# Mutating a minibinder against a bacterial flagellar protein

Target, a bacterial flagellar protein: MNDIDIKRISTPITTGIPHRSPQDVADSTSCRSFKDILQERIDTATGVNFSRHAINRVMEREIDLSGENLERLNEAIKLAEEKGLDDTLILLDEAAFIVSVKNNTVITTVNKDEMTGNVFTNIDGTVVI

Starting binder: MRKVMKIIAKLLKSAIKSDPKYEIVYNKVLAILENGGYSDEELEDLAYEIMDDILRSGASFGQNFKIIMKIFKAMNQ

Backbone model:
Amino acid sequence: MNDIDIKRISTPITTGIPHRSPQDVADSTSCRSFKDILQERIDTATGVNFSRHAINRVMEREIDLSGENLERLNEAIKLAEEKGLDDTLILLDEAAFIVSVKNNTVITTVNKDEMTGNVFTNIDGTVVI
Amino acid sequence: MRKVMKIIAKLLKSAIKSDPKYEIVYNKVLAILENGGYSDEELEDLAYEIMDDILRSGASFGQNFKIIMKIFKAMNQ
């Protein structure tokens, strides 16, 4: 008795359930399940929550979250927290991360191609690591 | 898709040198390749299962992530 059917439609979408069958999004379903698992592992590894938008950007832009970059991201977030920053731009070699320290959430990522000419507003600090 | 599964096997074989925890997943991929009865749709589902197995392997997240992104790229072109 799942009284929170709203969870299945936590986004403001119509009743997508009448259109769902086990096979109507077979490829999408496998990809979606994998994205959920990947998001959980990234969140665990970083100690922060990645928004689904940020996960999509990581995959789309092939952002390197391996080994040393993961540790540098964690260190940068810790520095931002120590400085009392909230909305922080964290610059790593080939990528930047927009992080809400207060919400412990990576809101989005950008790669170097996107940084040129881009204007970052609502940032109260920058950590270069 | 069978070509993608061969790429996965190659990536895992190389990764074993860094961490032997990948050996279990590698052997699973070899068993899949040895069995010629899979359709392309079944192989695609198995590839996602293999990526999940890699994430659960106990090897470092950074290494797992690199392998998974290469697999995902191969699956999409």
């Amino acid at each position: 008795m799942n009284d929170i059917d709203i969870k299945r439609i936590s986004t403001p979408i119509t009743t997508g359930i009448p259109h769902r069958s086990p096979q109507d999004v077979a490829d999408s379903t496998s990809c979606r399940s994998f994205k959920d698992i990947l998001q959980e592992r990234i969140d665990t590894a970083t100690g922060v929550n990645f928004s689904r938008h940020a996960i999509n950007r990581v995959m789309e832009r092939e952002i390197d979250l391996s080994g040393e970059n993961l540790e540098r991201l964690n260190e940068a977030i810790k520095l931002a927290e120590e400085k009392g920053l909230d909305d922080t731009l964290i610059l790593l070699d080939e990528a930047a991360f927009i992080v809400s320290v207060k919400n412990n959430t990576v809101i989005t990522t950008v790669n170097k191609d996107e940084m040129t000419g881009n204007v970052f507003t609502n940032i109260d600090g920058t950590v270069v690591i | 898709m069978r070509k993608v599964m061969k790429i996965i096997a190659k990536l895992l074989k190389s990764a074993i040198k860094s961490d032997p925890k990948y050996e279990i997943v590698y052997n699973k991929v070899l068993a899949i390749l040895e069995n010629g009865g899979y359709s392309d749709e079944e192989l695609e589902d198995l590839a996602y299962e293999i990526m999940d197995d890699i994430l659960r392997s106990g090897a470092s997240f950074g290494q797992n992530f690199k392998i998974i992104m290469k697999i995902f790229k191969a699956m999409n072109q």

Every structure and outcome reported here came from prediction, and none was measured.

## Trial 1: F61Y

Binder Phe61, in helix 4, lay against target Arg41, Ile42 and Leu70. With F61Y, the design ranked worse than the starting sequence, which served as the first reference. The variant had no reliable pose, so it was unclear why an added hydroxyl hurt in this background.

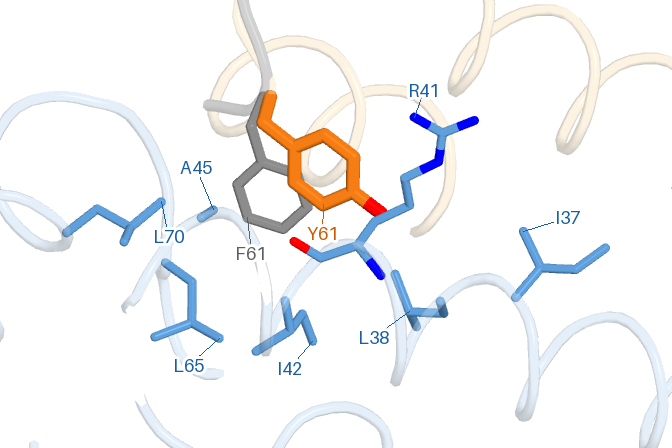
F61Y overlaid on the reference pose, with the old side chain gray, the new one orange and target residues, including Arg41, Ile42 and Leu70, blue. In every panel, a dashed line is a polar contact in that particular model; the discussion ignores those that don't recur across predictions.

## Trial 2: Y48E and K73M

Binder Tyr48, in helix 3, covered target Ser30, Cys31 and Phe34, while Lys73, in helix 4, formed a salt bridge with target Glu62. Together, Y48E and K73M underperformed in silico. The binder could not be placed with confidence. Losing the aromatic packing, the charge pair or both may have been responsible.

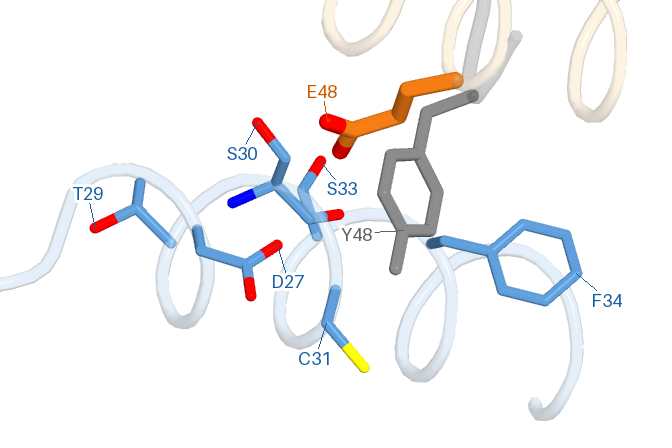
Y48E overlaid on the reference pose, near target Ser30, Cys31 and Phe34.

## Trial 3: F61M and K66D

F61M replaced the ring that met target Arg41, Ile42 and Leu70, and K66D reversed a helix 4 charge that had no steady partner. The pair ranked about level with the reference and was not kept. Without a dependable pose, the contacts could not distinguish two harmless mutations from two that offset each other.

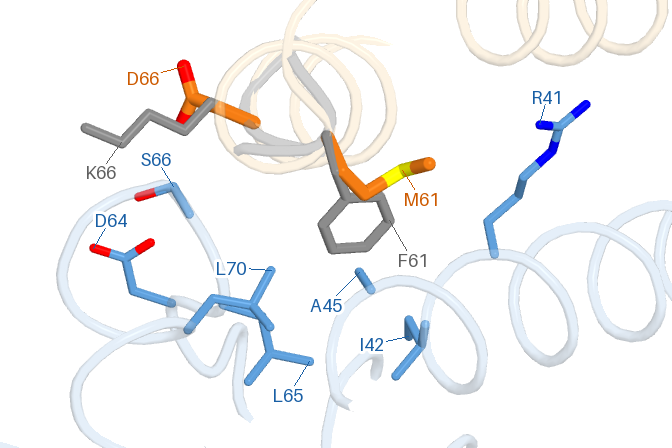
F61M and K66D overlaid on the reference pose, near target Ile42, Ser66 and Leu70.

## Trial 4: E41M

Binder Glu41, in helix 3, made no consistent contact with the target. E41M left the ranking essentially unchanged, and the reference stayed. The pose was uncertain, with no evidence that methionine had found a nonpolar partner.

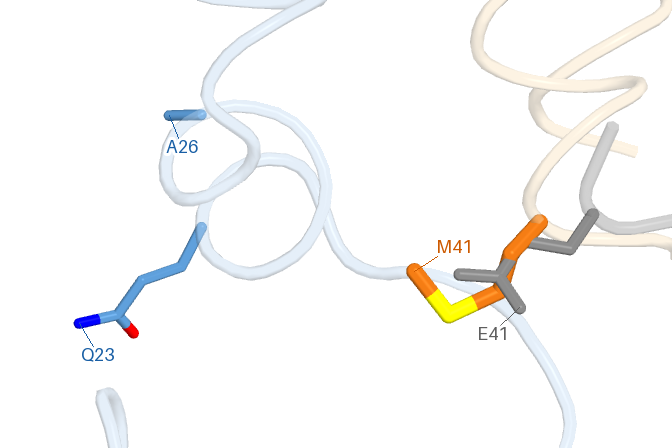
E41M with target Gln23 and Ala26.

## Trial 5: E41K

E41K put a positive charge in place of the same unengaged glutamate. By the score it was neither superior nor inferior, and it was set aside. No trustworthy pose emerged. Acidic, nonpolar and basic residues had fared alike, suggesting that this position mattered little.

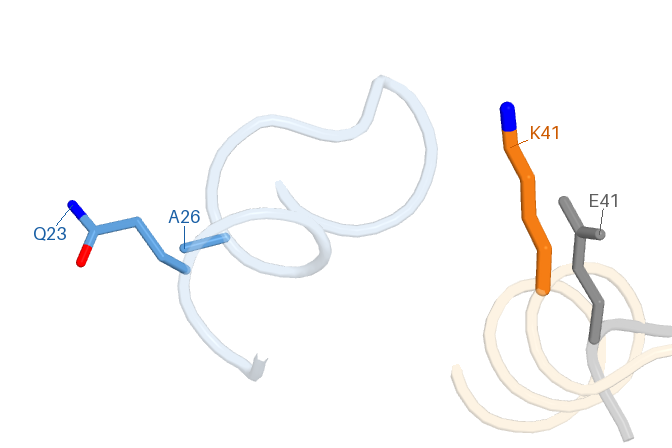
E41K with target Gln23 and Ala26.

## Trial 6: M51Y

Binder Met51, in helix 3, rested on target Phe34. The M51Y variant was inferior to the reference by the score. Its placement was unresolved, but a bulky, rigid tyrosine may have fitted against that ring less easily than flexible methionine.

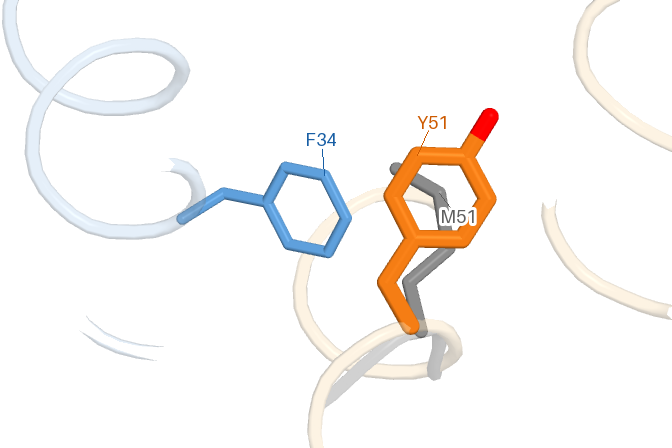
M51Y overlaid on the reference pose, beside target Phe34.

## Trial 7: D52V and R56Q

In helix 3, binder Asp52 lay against target Ile37, and binder Arg56 sat near the like charge of target Arg41. Combining D52V and R56Q outperformed the reference in silico by a wide margin, and this design became the new reference.

The pose shifted. Val52 packed against target Phe34 and Ile37, Gln56 only grazed target Ile37 and Arg41, and binder Lys73 gained packing against target Glu62. Valine probably suited the hydrophobic patch better than a carboxylate, which is costly to shield from water, while neutral glutamine would have relieved the repulsion. Neither mutation was tried alone, so the gain belonged to the pair.

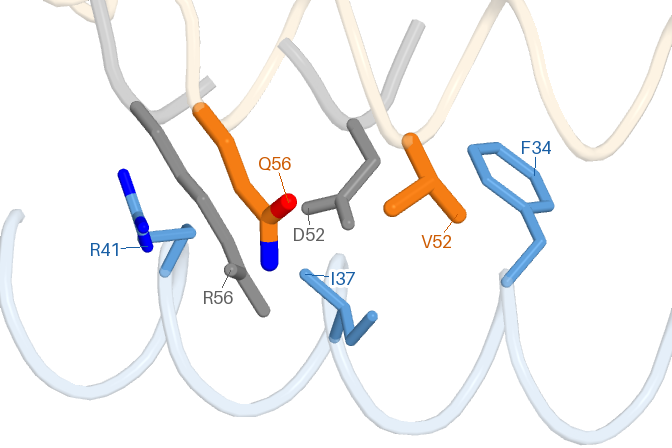
D52V and R56Q with target Phe34, Ile37 and Arg41.

## Trial 8: F65L

In the shifted pose, binder Phe65 in helix 4 contacted target Val58, Asp64 and Leu65. F65L ranked worse than the reference. Of those target residues, the new side chain reached only Leu65, which suggested that hydrophobicity was insufficient without the span of the ring.

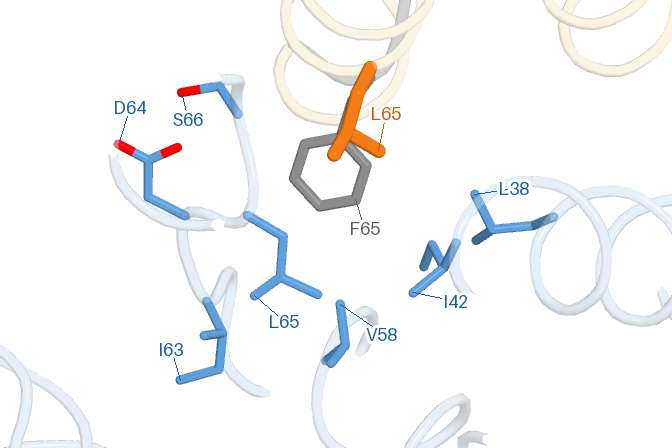
F65L with target Val58, Asp64 and Leu65.

## Trial 9: F61Y

F61Y was tried again, with binder Phe61 now nestled among target Arg41, Ile42, Ala45 and Leu70. The variant was superior by the score and was carried forward as the reference.

Tyr61 kept those contacts and added a hydrogen bond to the backbone of target Leu65, while binder Phe65 picked up target Ile42. The same mutation had underperformed in trial 1. Plausibly, the shift that accompanied D52V and R56Q had brought a partner within reach of the hydroxyl.

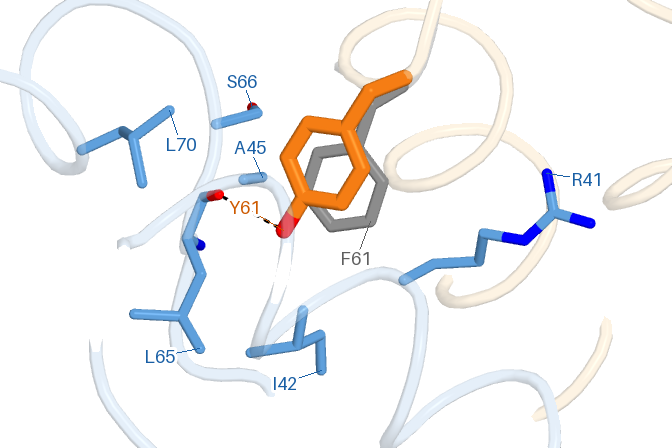
F61Y with target Arg41, Ile42, Ala45, Leu65 and Leu70.

## Trial 10: L55I and F65G

Binder Leu55, in helix 3, lay against target Phe34, Ile37 and Leu38, and its backbone hydrogen-bonded to target Arg41. Binder Phe65 spanned target Ile42, Val58, Asp64, Leu65 and Ser66. With L55I and F65G, the design ranked far worse, and no reliable complex was predicted. Glycine removed the ring and may have loosened helix 4, though the altered branching of isoleucine could also have contributed.

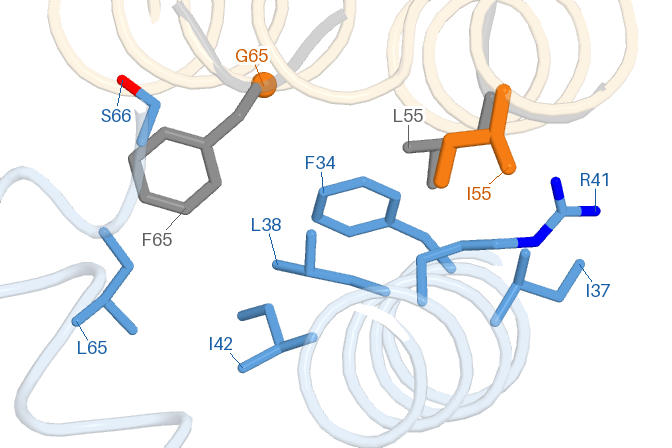
L55I and F65G overlaid on the reference pose, near target Phe34, Leu38, Ile42 and Leu65.

## Trial 11: D45K

Binder Asp45, in helix 3, touched target Ser30. The charge reversal D45K roughly tied with the reference and was not adopted. Lysine only brushed the serine, so this peripheral contact appeared to count for little.

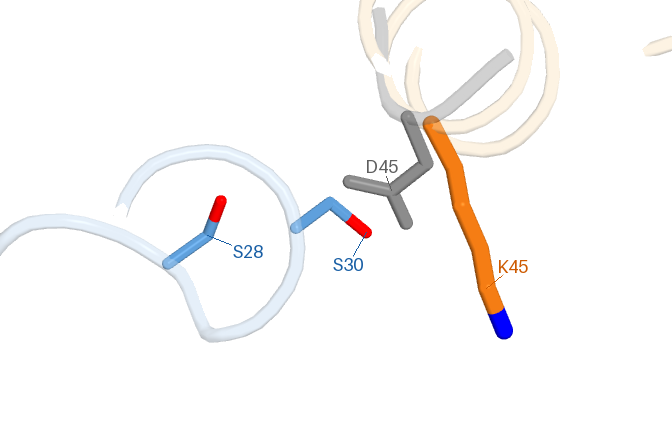
D45K with target Ser28 and Ser30.

## Trial 12: F65A and F72L

F65A removed the ring facing target Ile42, Val58 and the Asp64 to Ser66 loop, and F72L replaced another helix 4 ring, which rested on target Met59. The double mutant underperformed badly in silico. It had no credible pose. Lost hydrophobic packing was the likely cause, although the share due to F72L remained unknown.

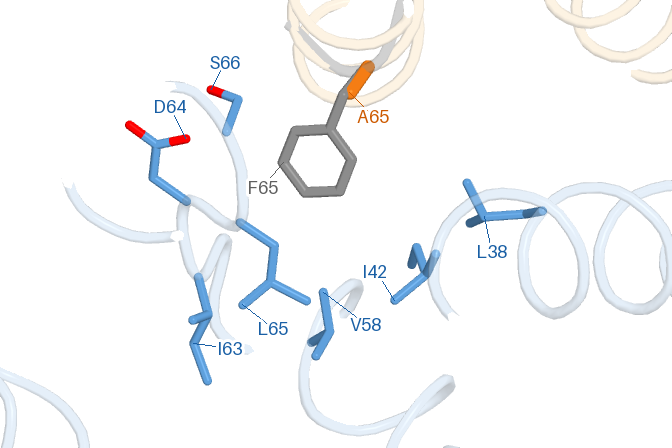
F65A overlaid on the reference pose, near target Ile42, Val58 and Leu65.

## Trial 13: L55A

L55A shortened the binder leucine that bridged target Phe34, Ile37 and Leu38. The result was far inferior by the score. The prediction gave no firm placement, and a lone methyl group was probably too small to cover this nonpolar face of the target helix.

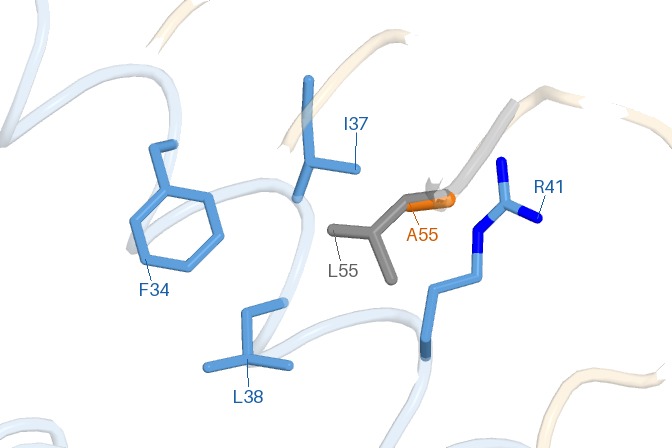
L55A overlaid on the reference pose, near target Phe34, Ile37 and Leu38.

## Trial 14: Y61K

Binder Tyr61 contacted target Arg41, Ile42, Ala45 and Leu70 and hydrogen-bonded to the backbone of target Leu65. Y61K ranked far worse than the reference. The pose was left in doubt, but lysine presumably gave up the ring's packing while bringing a positive charge near target Arg41.

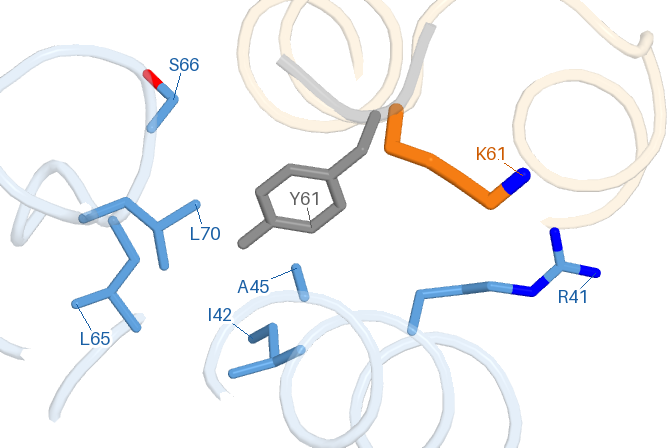
Y61K overlaid on the reference pose, near target Arg41, Ile42, Leu65 and Leu70.

## Trial 15: F65V

F65V substituted a small branched side chain for the ring lying between target Ile42, Val58 and the Asp64 to Ser66 loop. In silico, it underperformed by a large margin. No convincing pose was found. Together with F65L, the result suggested that smaller aliphatic residues could not fill this site.

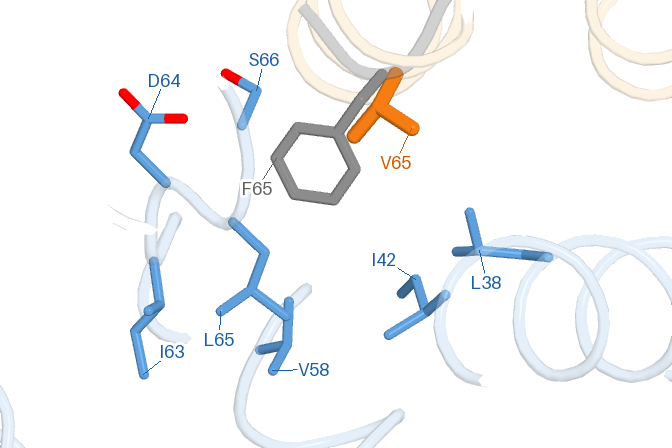
F65V overlaid on the reference pose, near target Ile42, Val58 and Leu65.

## Trial 16: K66Q

Binder Lys66 made only glancing contact with target Ser66. K66Q proved far inferior to the reference by the score, and the binder could not be positioned reliably. So faint a contact did not explain the loss, particularly as K66D, alongside F61M, had made little difference to the starting design.

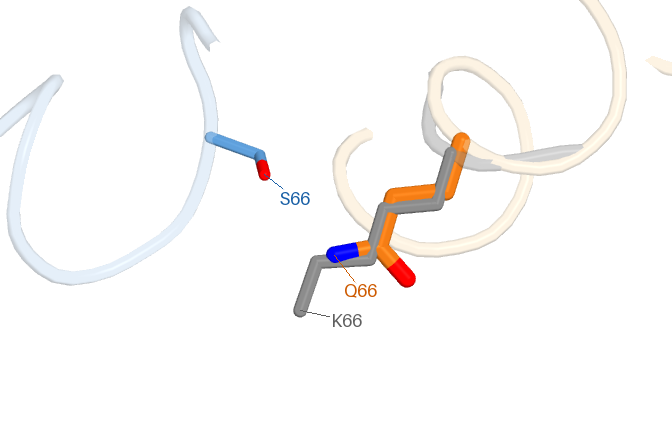
K66Q overlaid on the reference pose, beside target Ser66.

## Trial 17: I68T

Binder Ile68, in helix 4, leaned on target Phe34. I68T ranked better and became the reference. Thr68 still met that ring, and neighbouring binder Met69 gained contacts with target Phe34 and Leu38. The smaller side chain may have let the methionine settle closer, since no new hydrogen bond appeared to account for the gain.

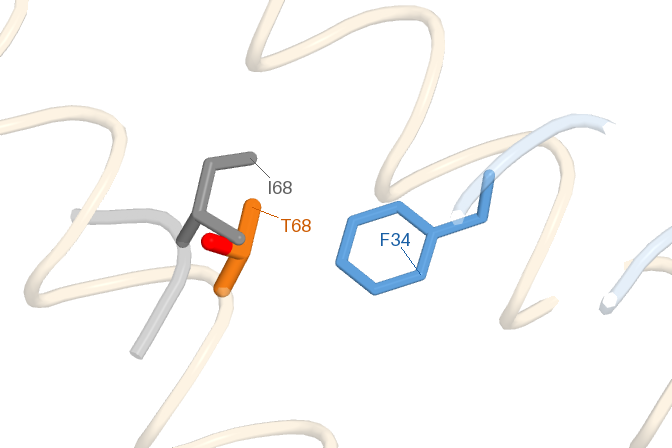
I68T with target Phe34.

## The final design

The best design came from trial 17. It carried D52V, R56Q, F61Y and I68T, ranked far better than the start and had a confidently predicted interface.

Final binder: MRKVMKIIAKLLKSAIKSDPKYEIVYNKVLAILENGGYSDEELEDLAYEIMVDILQSGASYGQNFKITMKIFKAMNQ

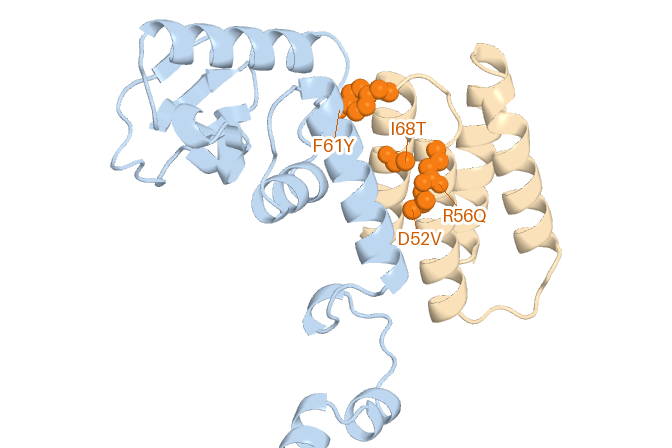
The whole final complex, with the target pale blue, the binder pale orange and side chains that differ from the start as orange spheres.

## What the predictions favored for this target

The predictions favored a largely hydrophobic face on binder helices 3 and 4, covering target Phe34, Ile37, Leu38 and Ile42 and reaching the loop around target Leu65. On the binder, the clearest preferences were leucine at 55, phenylalanine at 65 and tyrosine at 61, the last only after the pose had shifted. Nonpolar valine at 52 and neutral glutamine at 56 were favored as a pair, and threonine was preferred to isoleucine at 68.

Binder Tyr48, Met51 and Met69 completed the packing around target Phe34, binder Phe72 covered target Met59, and binder Lys73 paired with target Glu62, although of these only Met51 was mutated alone. Binder Lys66 was worth keeping for unexplained reasons, whereas positions 41 and 45 tolerated charge reversal.

The predictions argued against smaller side chains at binder positions 55 and 65, tyrosine at 51 and lysine at 61. Less directly, they disfavored an acid against target Ile37 and positive charge beside target Arg41.